# Fitting a minibinder to the BRCT domain of Cfr1

A protein surface that mixes hydrocarbon, charged side chains and exposed backbone poses a chemical problem: a partner must cover the nonpolar parts while compensating any polar groups it takes away from water. The site considered here, on the BRCT domain of the *Schizosaccharomyces pombe* cell fusion protein Cfr1, was of this kind, and its partner was a 92-residue helical minibinder. Nothing was assayed, and all structures and effects on binding were a model's predictions.

Target sequence: LRMIDLTGIQVCVGNMVPNEMEALQKCIERIHARPIQTSVRIDTTHFICSSTGGPEYEKAKAANIPILGLDYLLKCESEGRLVNVSGFYI

Starting binder: NRVRVEFEGVTERVDPAKFQREMQRSKRIIRRLYRRNPNVADAVVELIAAIDAGASVLEILNIVRDHAKKQSSLALDLIIDHMKEKIREAAQ

The predicted pose of the binder on its target:
Amino acid sequence: LRMIDLTGIQVCVGNMVPNEMEALQKCIERIHARPIQTSVRIDTTHFICSSTGGPEYEKAKAANIPILGLDYLLKCESEGRLVNVSGFYI
Amino acid sequence: NRVRVEFEGVTERVDPAKFQREMQRSKRIIRRLYRRNPNVADAVVELIAAIDAGASVLEILNIVRDHAKKQSSLALDLIIDHMKEKIREAAQ
Repeated sequence: LRMIDLTGIQVCVGNMVPNEMEALQKCIERIHARPIQTSVRIDTTHFICSSTGGPEYEKAKAANIPILGLDYLLKCESEGRLVNVSGFYI
Repeated sequence: NRVRVEFEGVTERVDPAKFQREMQRSKRIIRRLYRRNPNVADAVVELIAAIDAGASVLEILNIVRDHAKKQSSLALDLIIDHMKEKIREAAQ
């Protein structure tokens, strides 16, 4: 069983609407991923936001970290694996 | 048994064994950054090789310092920030 495949996910959050932020936090807890970051770090794997912009968005962009919507993580959770990022870019 | 380190505005007395353990743990993260950011490939390759060879704290930090003189990039800045964090942790 590969239930720990998603535990390596390290999200940095960007501009998030409150209901999506709440859903993101619950998703992170359900998949046992690492705690959400508010600043981009060397170990950030994914940048999740509702909309573009802001200094951490620009850092993620400059470091070529995938910038994705919440639905990416929900899809990963639903399938129990890291899915292709195609189609989830913000 | 501690080494005095001055790096990018951080000055600490570092336990070298603890720093080297943190560098071993860091290799995977550093490799992932390189895959996303080919412009720092030379720095990362050299850094990983030094870590694998058991290089000293100062040798490892000099690699980063020397590459920072040659280029400016967000990816290299993330490596620098990581090293500063590990210096502080190894000083505790």

The target site comprised a loop from Val40 to Thr45, a helix bearing Lys59, Ala62 and Ala63, and the following loop, Asn64 to Pro66. The starting binder met it with Ile29, Arg32, Leu33 and Arg36 of helix 1, the loop residue Asn37, and Leu74, Leu78, His82 and Glu85 of helix 4. Each variant was made from, and compared with, the best design so far, called the reference.

## 1. Arg36→Lys

Replacing binder Arg36 with lysine weakened the modelled interaction. The arginine had hydrogen-bonded to the backbone of target Thr44 and Thr45 and lain against Thr45 and Asn64, whereas the variant could not be placed reliably on the target. Lysine kept the charge, so the loss probably reflected the reach and hydrogen-bonding geometry of arginine's guanidinium group. Arg36 was retained.

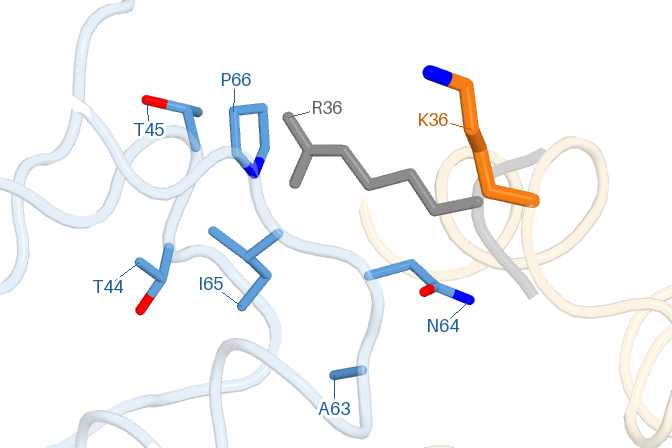
Arg36→Lys is overlaid on the reference pose, with the old side chain gray, the new one orange, and target Thr44, Thr45 and Ala63 to Pro66 blue. Here and below, any dashes link polar atoms that lie close in one sampled model; the discussion ignores those that don't recur across predictions.

## 2. Ile30→Phe

With Ile30→Phe in helix 1, the modelled interaction became much stronger. Isoleucine had only grazed target Ile42, but phenylalanine packed against it, presumably because the larger ring bridged a gap. Binder Arg36 also gained contact with target Pro66, and binder Leu74 with target Ala63. This variant became the reference.

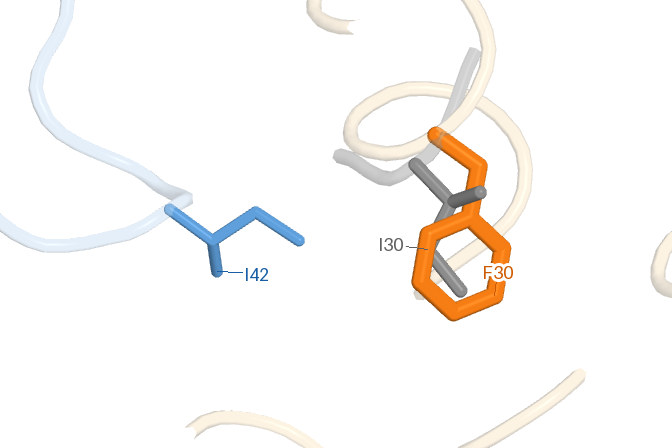
Ile30→Phe is shown beside target Ile42.

## 3. Leu33→Pro

The mutation Leu33→Pro made the modelled interaction much weaker and was discarded. Leucine had rested on target Ile42, which proline scarcely reached. The binder shifted, and although some new contacts formed, its Arg36 lost the hydrogen bonds to target Thr44 and Thr45 and the contact with Pro66. Proline lacks a backbone NH and probably distorted helix 1.

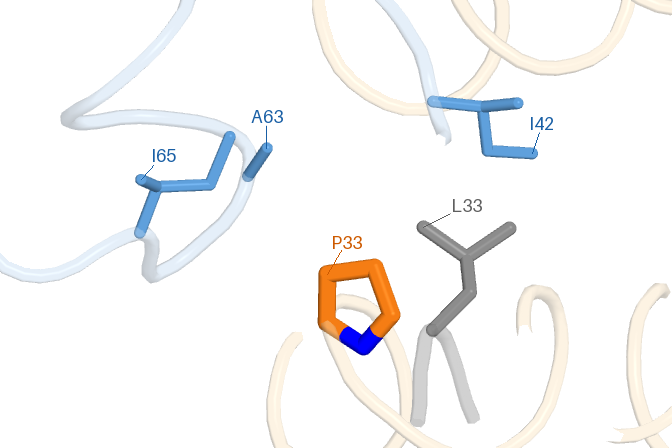
Leu33→Pro is shown with target Ile42, Ala63 and Ile65.

## 4. Ala53→Gly

In helix 2, Ala53→Gly left the modelled interaction about the same. Neither residue made lasting contact with the target, and glycine's usual cost to a helix was not evident in the result. The reference stood.

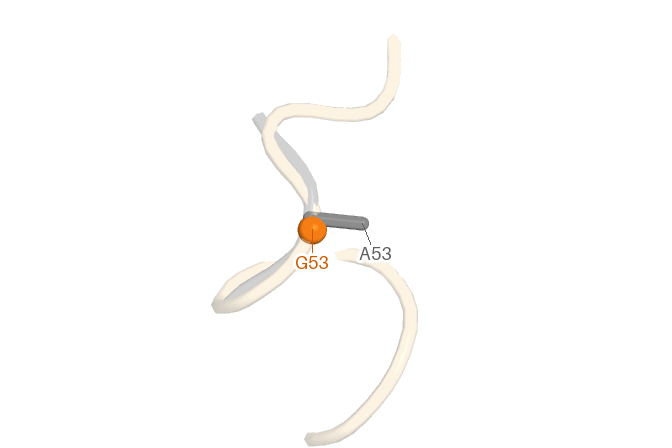
Ala53→Gly is shown with no target residue near enough to draw.

## 5. Leu74→Ala

Shortening binder Leu74 to alanine strengthened the modelled interaction. From helix 4, leucine had touched target Lys59, Ala62 and Ala63, while alanine touched only the two alanines. Binder Asn37 also gained a hydrogen bond to target Asn64. A smaller side chain may have let the binder settle more comfortably against the target helix. Ala74 was carried forward with Phe30.

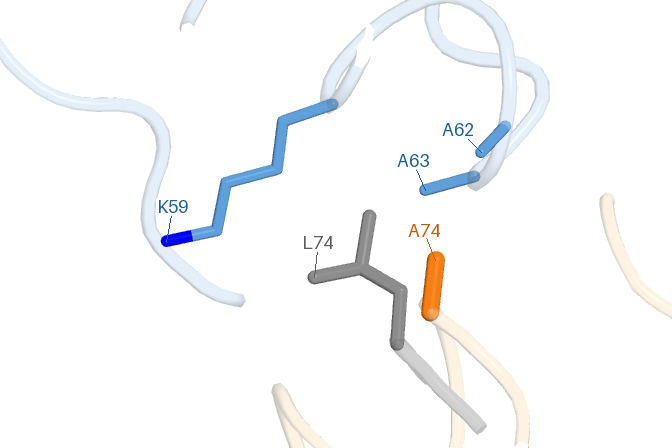
Leu74→Ala is shown opposite target Lys59, Ala62 and Ala63.

## 6. Ala53→Ser

The modelled interaction was essentially unchanged by Ala53→Ser. Serine, like alanine and glycine at this position, found no steady partner on the target, and the mutation was not kept.

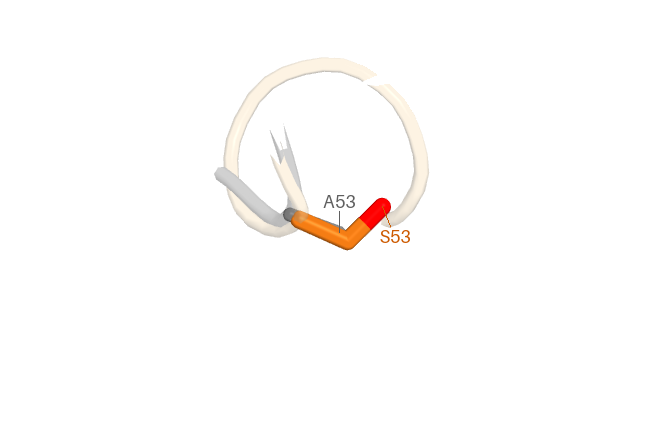
Ala53→Ser is shown without any neighbouring target residue.

## 7. Ala74→Arg

When binder Ala74 became arginine, the modelled interaction weakened. The long side chain kept the contacts with target Ala62 and Ala63 and reached Lys59, as leucine had. Both larger residues fared worse than alanine, which suggested that bulk was unwelcome, although repulsion from Lys59 may have added to arginine's cost. Alanine stayed.

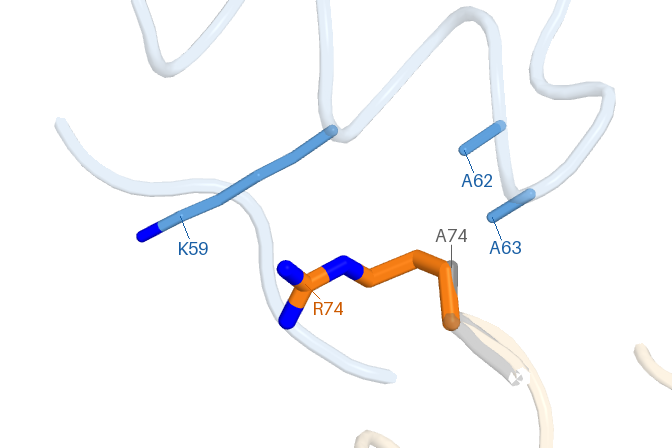
Ala74→Arg is shown with target Lys59, Ala62 and Ala63.

## 8. Val57→Leu

Val57→Leu, in helix 3, made no appreciable difference to the modelled interaction. Neither hydrophobic side chain engaged the target consistently, and the reference kept valine.

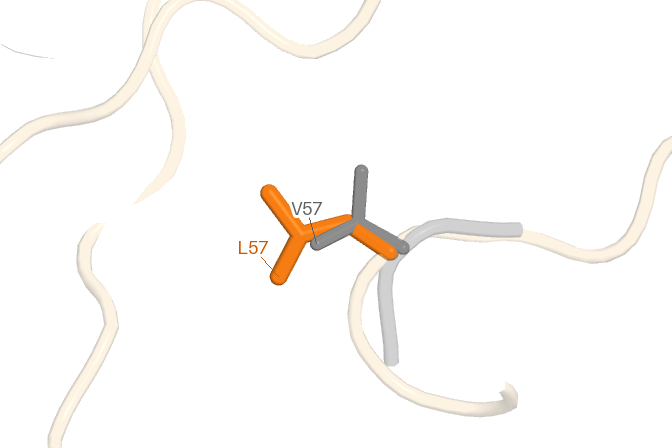
Val57→Leu is shown with no target residue in range.

## 9. Ile29→Thr

After Ile29→Thr in helix 1, the modelled interaction remained about as strong. Threonine lay against target Ile42 and Asp43 just as isoleucine had. Both residues branch at the β-carbon, and that shared shape may have sufficed on this partly polar patch. The mutation was not adopted.

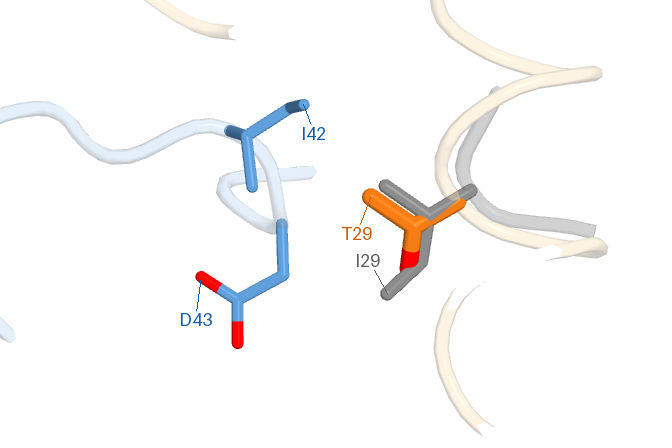
Ile29→Thr is shown beside target Ile42 and Asp43.

## 10. Ala43→Val

Changing the binder's Ala43 to valine had little effect on the modelled interaction. This helix 2 position had no persistent target contact before or after the change, and it remained alanine.

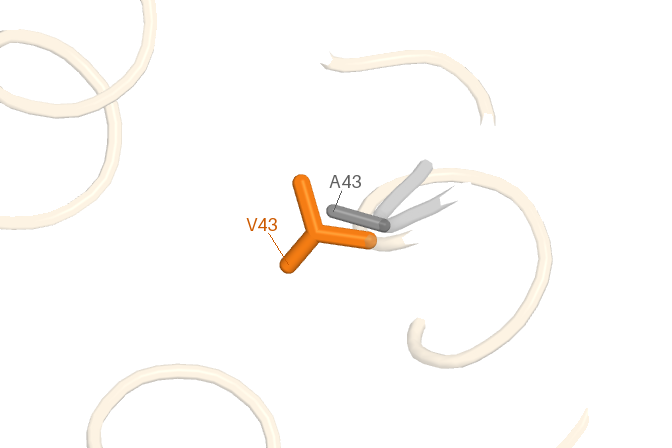
Binder Ala43→Val is shown with no target residue close by.

## 11. Arg32→Tyr

The modelled interaction held roughly level with Arg32→Tyr in helix 1. In this comparison arginine only brushed target Asp43, Thr44 and Thr45, and tyrosine only brushed Thr45. The arginine's hydrogen bond to the Asp43 backbone, seen in the starting design, therefore seemed marginal. The reference was unchanged.

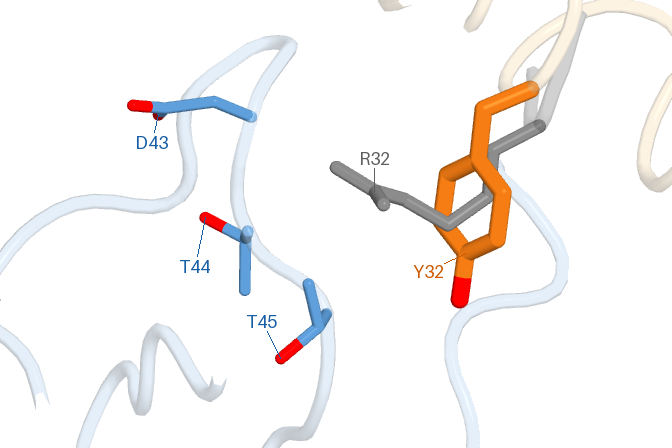
Arg32→Tyr is shown near target Asp43, Thr44 and Thr45.

## 12. Leu78→Asn

Leu78→Asn in helix 4 greatly weakened the modelled interaction and was rejected. Leucine had packed against target Arg41 and Ile42, but with asparagine no dependable arrangement of the complex emerged. The two residues are similar in size, so a polar amide was probably a poor substitute for hydrocarbon on this surface.

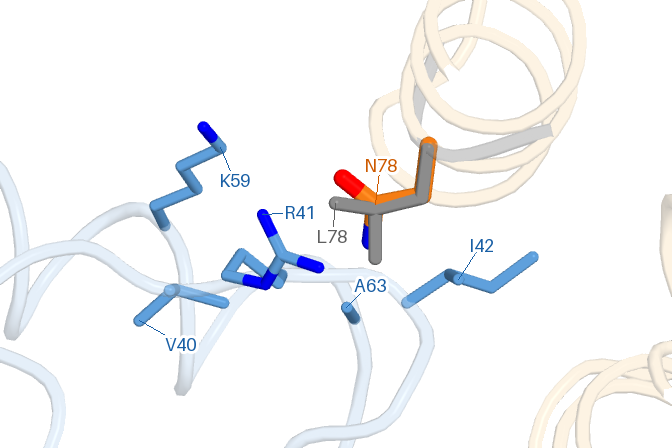
Leu78→Asn is overlaid on the reference pose beside target Val40, Arg41, Ile42, Lys59 and Ala63.

## 13. Leu78→Ile

With Leu78→Ile, the modelled interaction was also much weaker. The binder's position again became uncertain, leaving no trustworthy contacts to compare with leucine's on target Arg41 and Ile42. Because isoleucine is just as hydrophobic, polarity alone could not explain both results. The position apparently required leucine's shape as well, with its branch farther from the backbone. Leu78 remained.

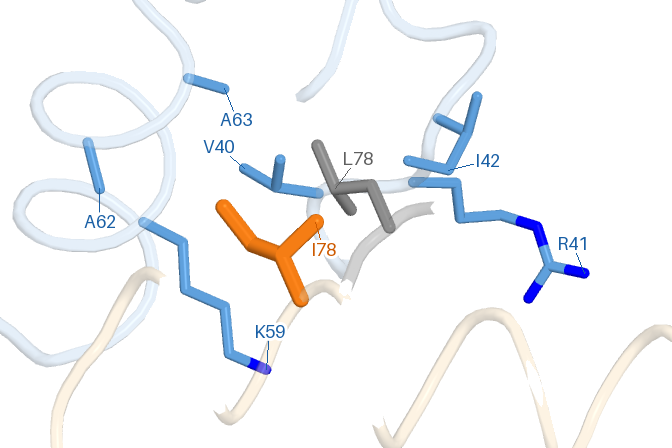
Leu78→Ile is shown with target Val40, Arg41, Ile42, Lys59, Ala62 and Ala63.

## 14. Tyr34→Lys

Exchanging Tyr34 of helix 1 for lysine made the modelled interaction stronger. Neither side chain touched the target steadily, so the contacts did not explain the gain. Lys34 joined Phe30 and Ala74 in the new reference.

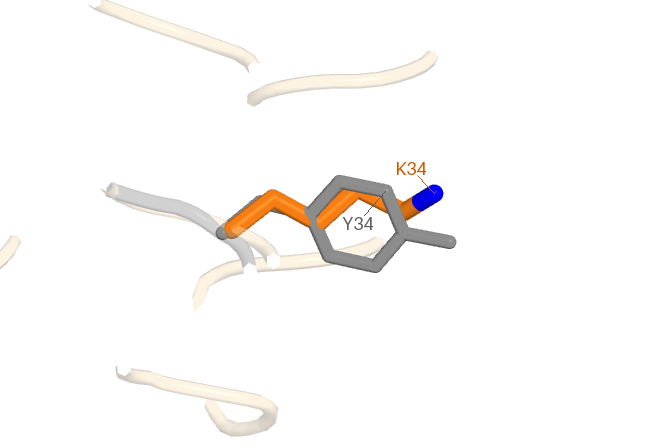
Tyr34→Lys is shown with no target residue close enough to include.

## 15. Arg36→Lys

Repeated in the current reference, Arg36→Lys again weakened the modelled interaction. The residue's backbone hydrogen bond to target Asn64 survived, but the bonds to the Thr44 and Thr45 backbone disappeared, along with the packing against Thr45, Asn64 and Pro66. This supported the inference that a flat, forked guanidinium group suited these loops better than a single amine. Arginine was kept.

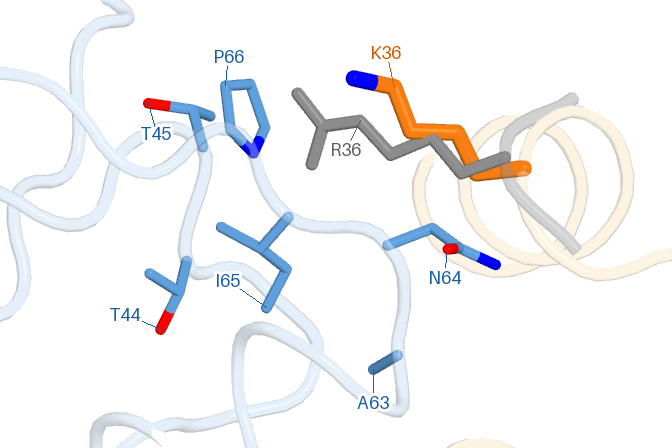
Arg36→Lys is shown among target Thr44, Thr45 and Ala63 to Pro66.

## 16. Asn37→Asp

The loop mutation Asn37→Asp left the modelled interaction much weaker and was not retained. Asparagine had rested on target Ala63 and hydrogen-bonded to its backbone and to Asn64, whereas aspartate made only glancing contact with Ala62 and Asn64. Binder Arg36 also rearranged, gaining a hydrogen bond to the target's Ala63 backbone and contact with Ile65, but losing its Thr45 bond and Pro66 contact. The likely cause was that a carboxylate, unlike an amide, cannot donate a hydrogen bond to a backbone carbonyl.

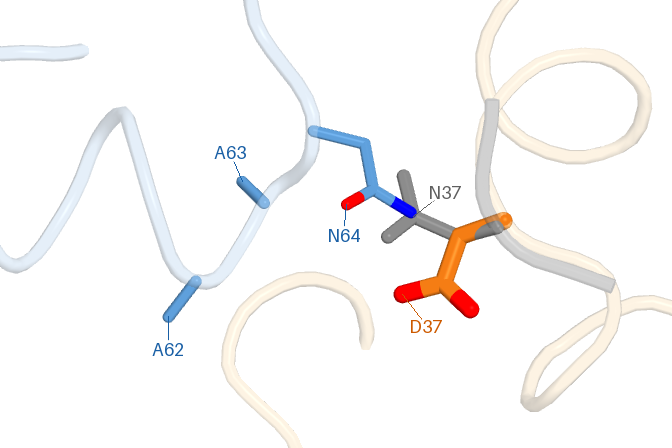
Asn37→Asp is shown beside target Ala62, Ala63 and Asn64.

## The final design and the target's preferences

The best design carried Ile30→Phe/Tyr34→Lys/Leu74→Ala. Its modelled interaction was much stronger than that of the starting binder, and its interface was predicted with confidence.

Final binder: NRVRVEFEGVTERVDPAKFQREMQRSKRIFRRLKRRNPNVADAVVELIAAIDAGASVLEILNIVRDHAKKQSSAALDLIIDHMKEKIREAAQ

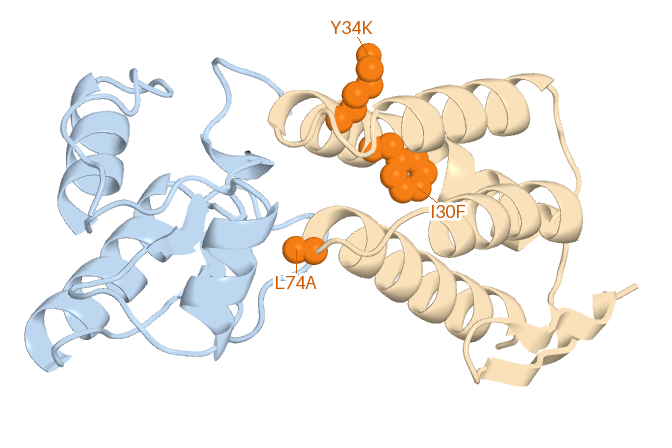
The final complex is shown with the target pale blue, the binder pale orange, and the side chains that differ from the start as orange spheres.

The predictions favored a hydrophobic cluster around target Ile42, built from an aromatic ring at binder position 30 and leucines at 33 and 78. Binder His82 also touched Ile42, and binder Glu85 formed a salt bridge with target Arg41, but neither was varied. Beside this cluster, they favored side chains able to donate hydrogen bonds to the target backbone: arginine at 36 for Thr44 and Thr45, and asparagine at 37 for Ala63. Against the target helix, a small residue did best at binder position 74.

Lysine was preferred to tyrosine at binder position 34 for no evident reason, while positions 29, 32, 43, 53 and 57 tolerated the mutations tried. The predictions argued against proline at 33, bulk at 74, a polar or β-branched residue at 78, and the seemingly conservative choices of lysine at 36 and aspartate at 37.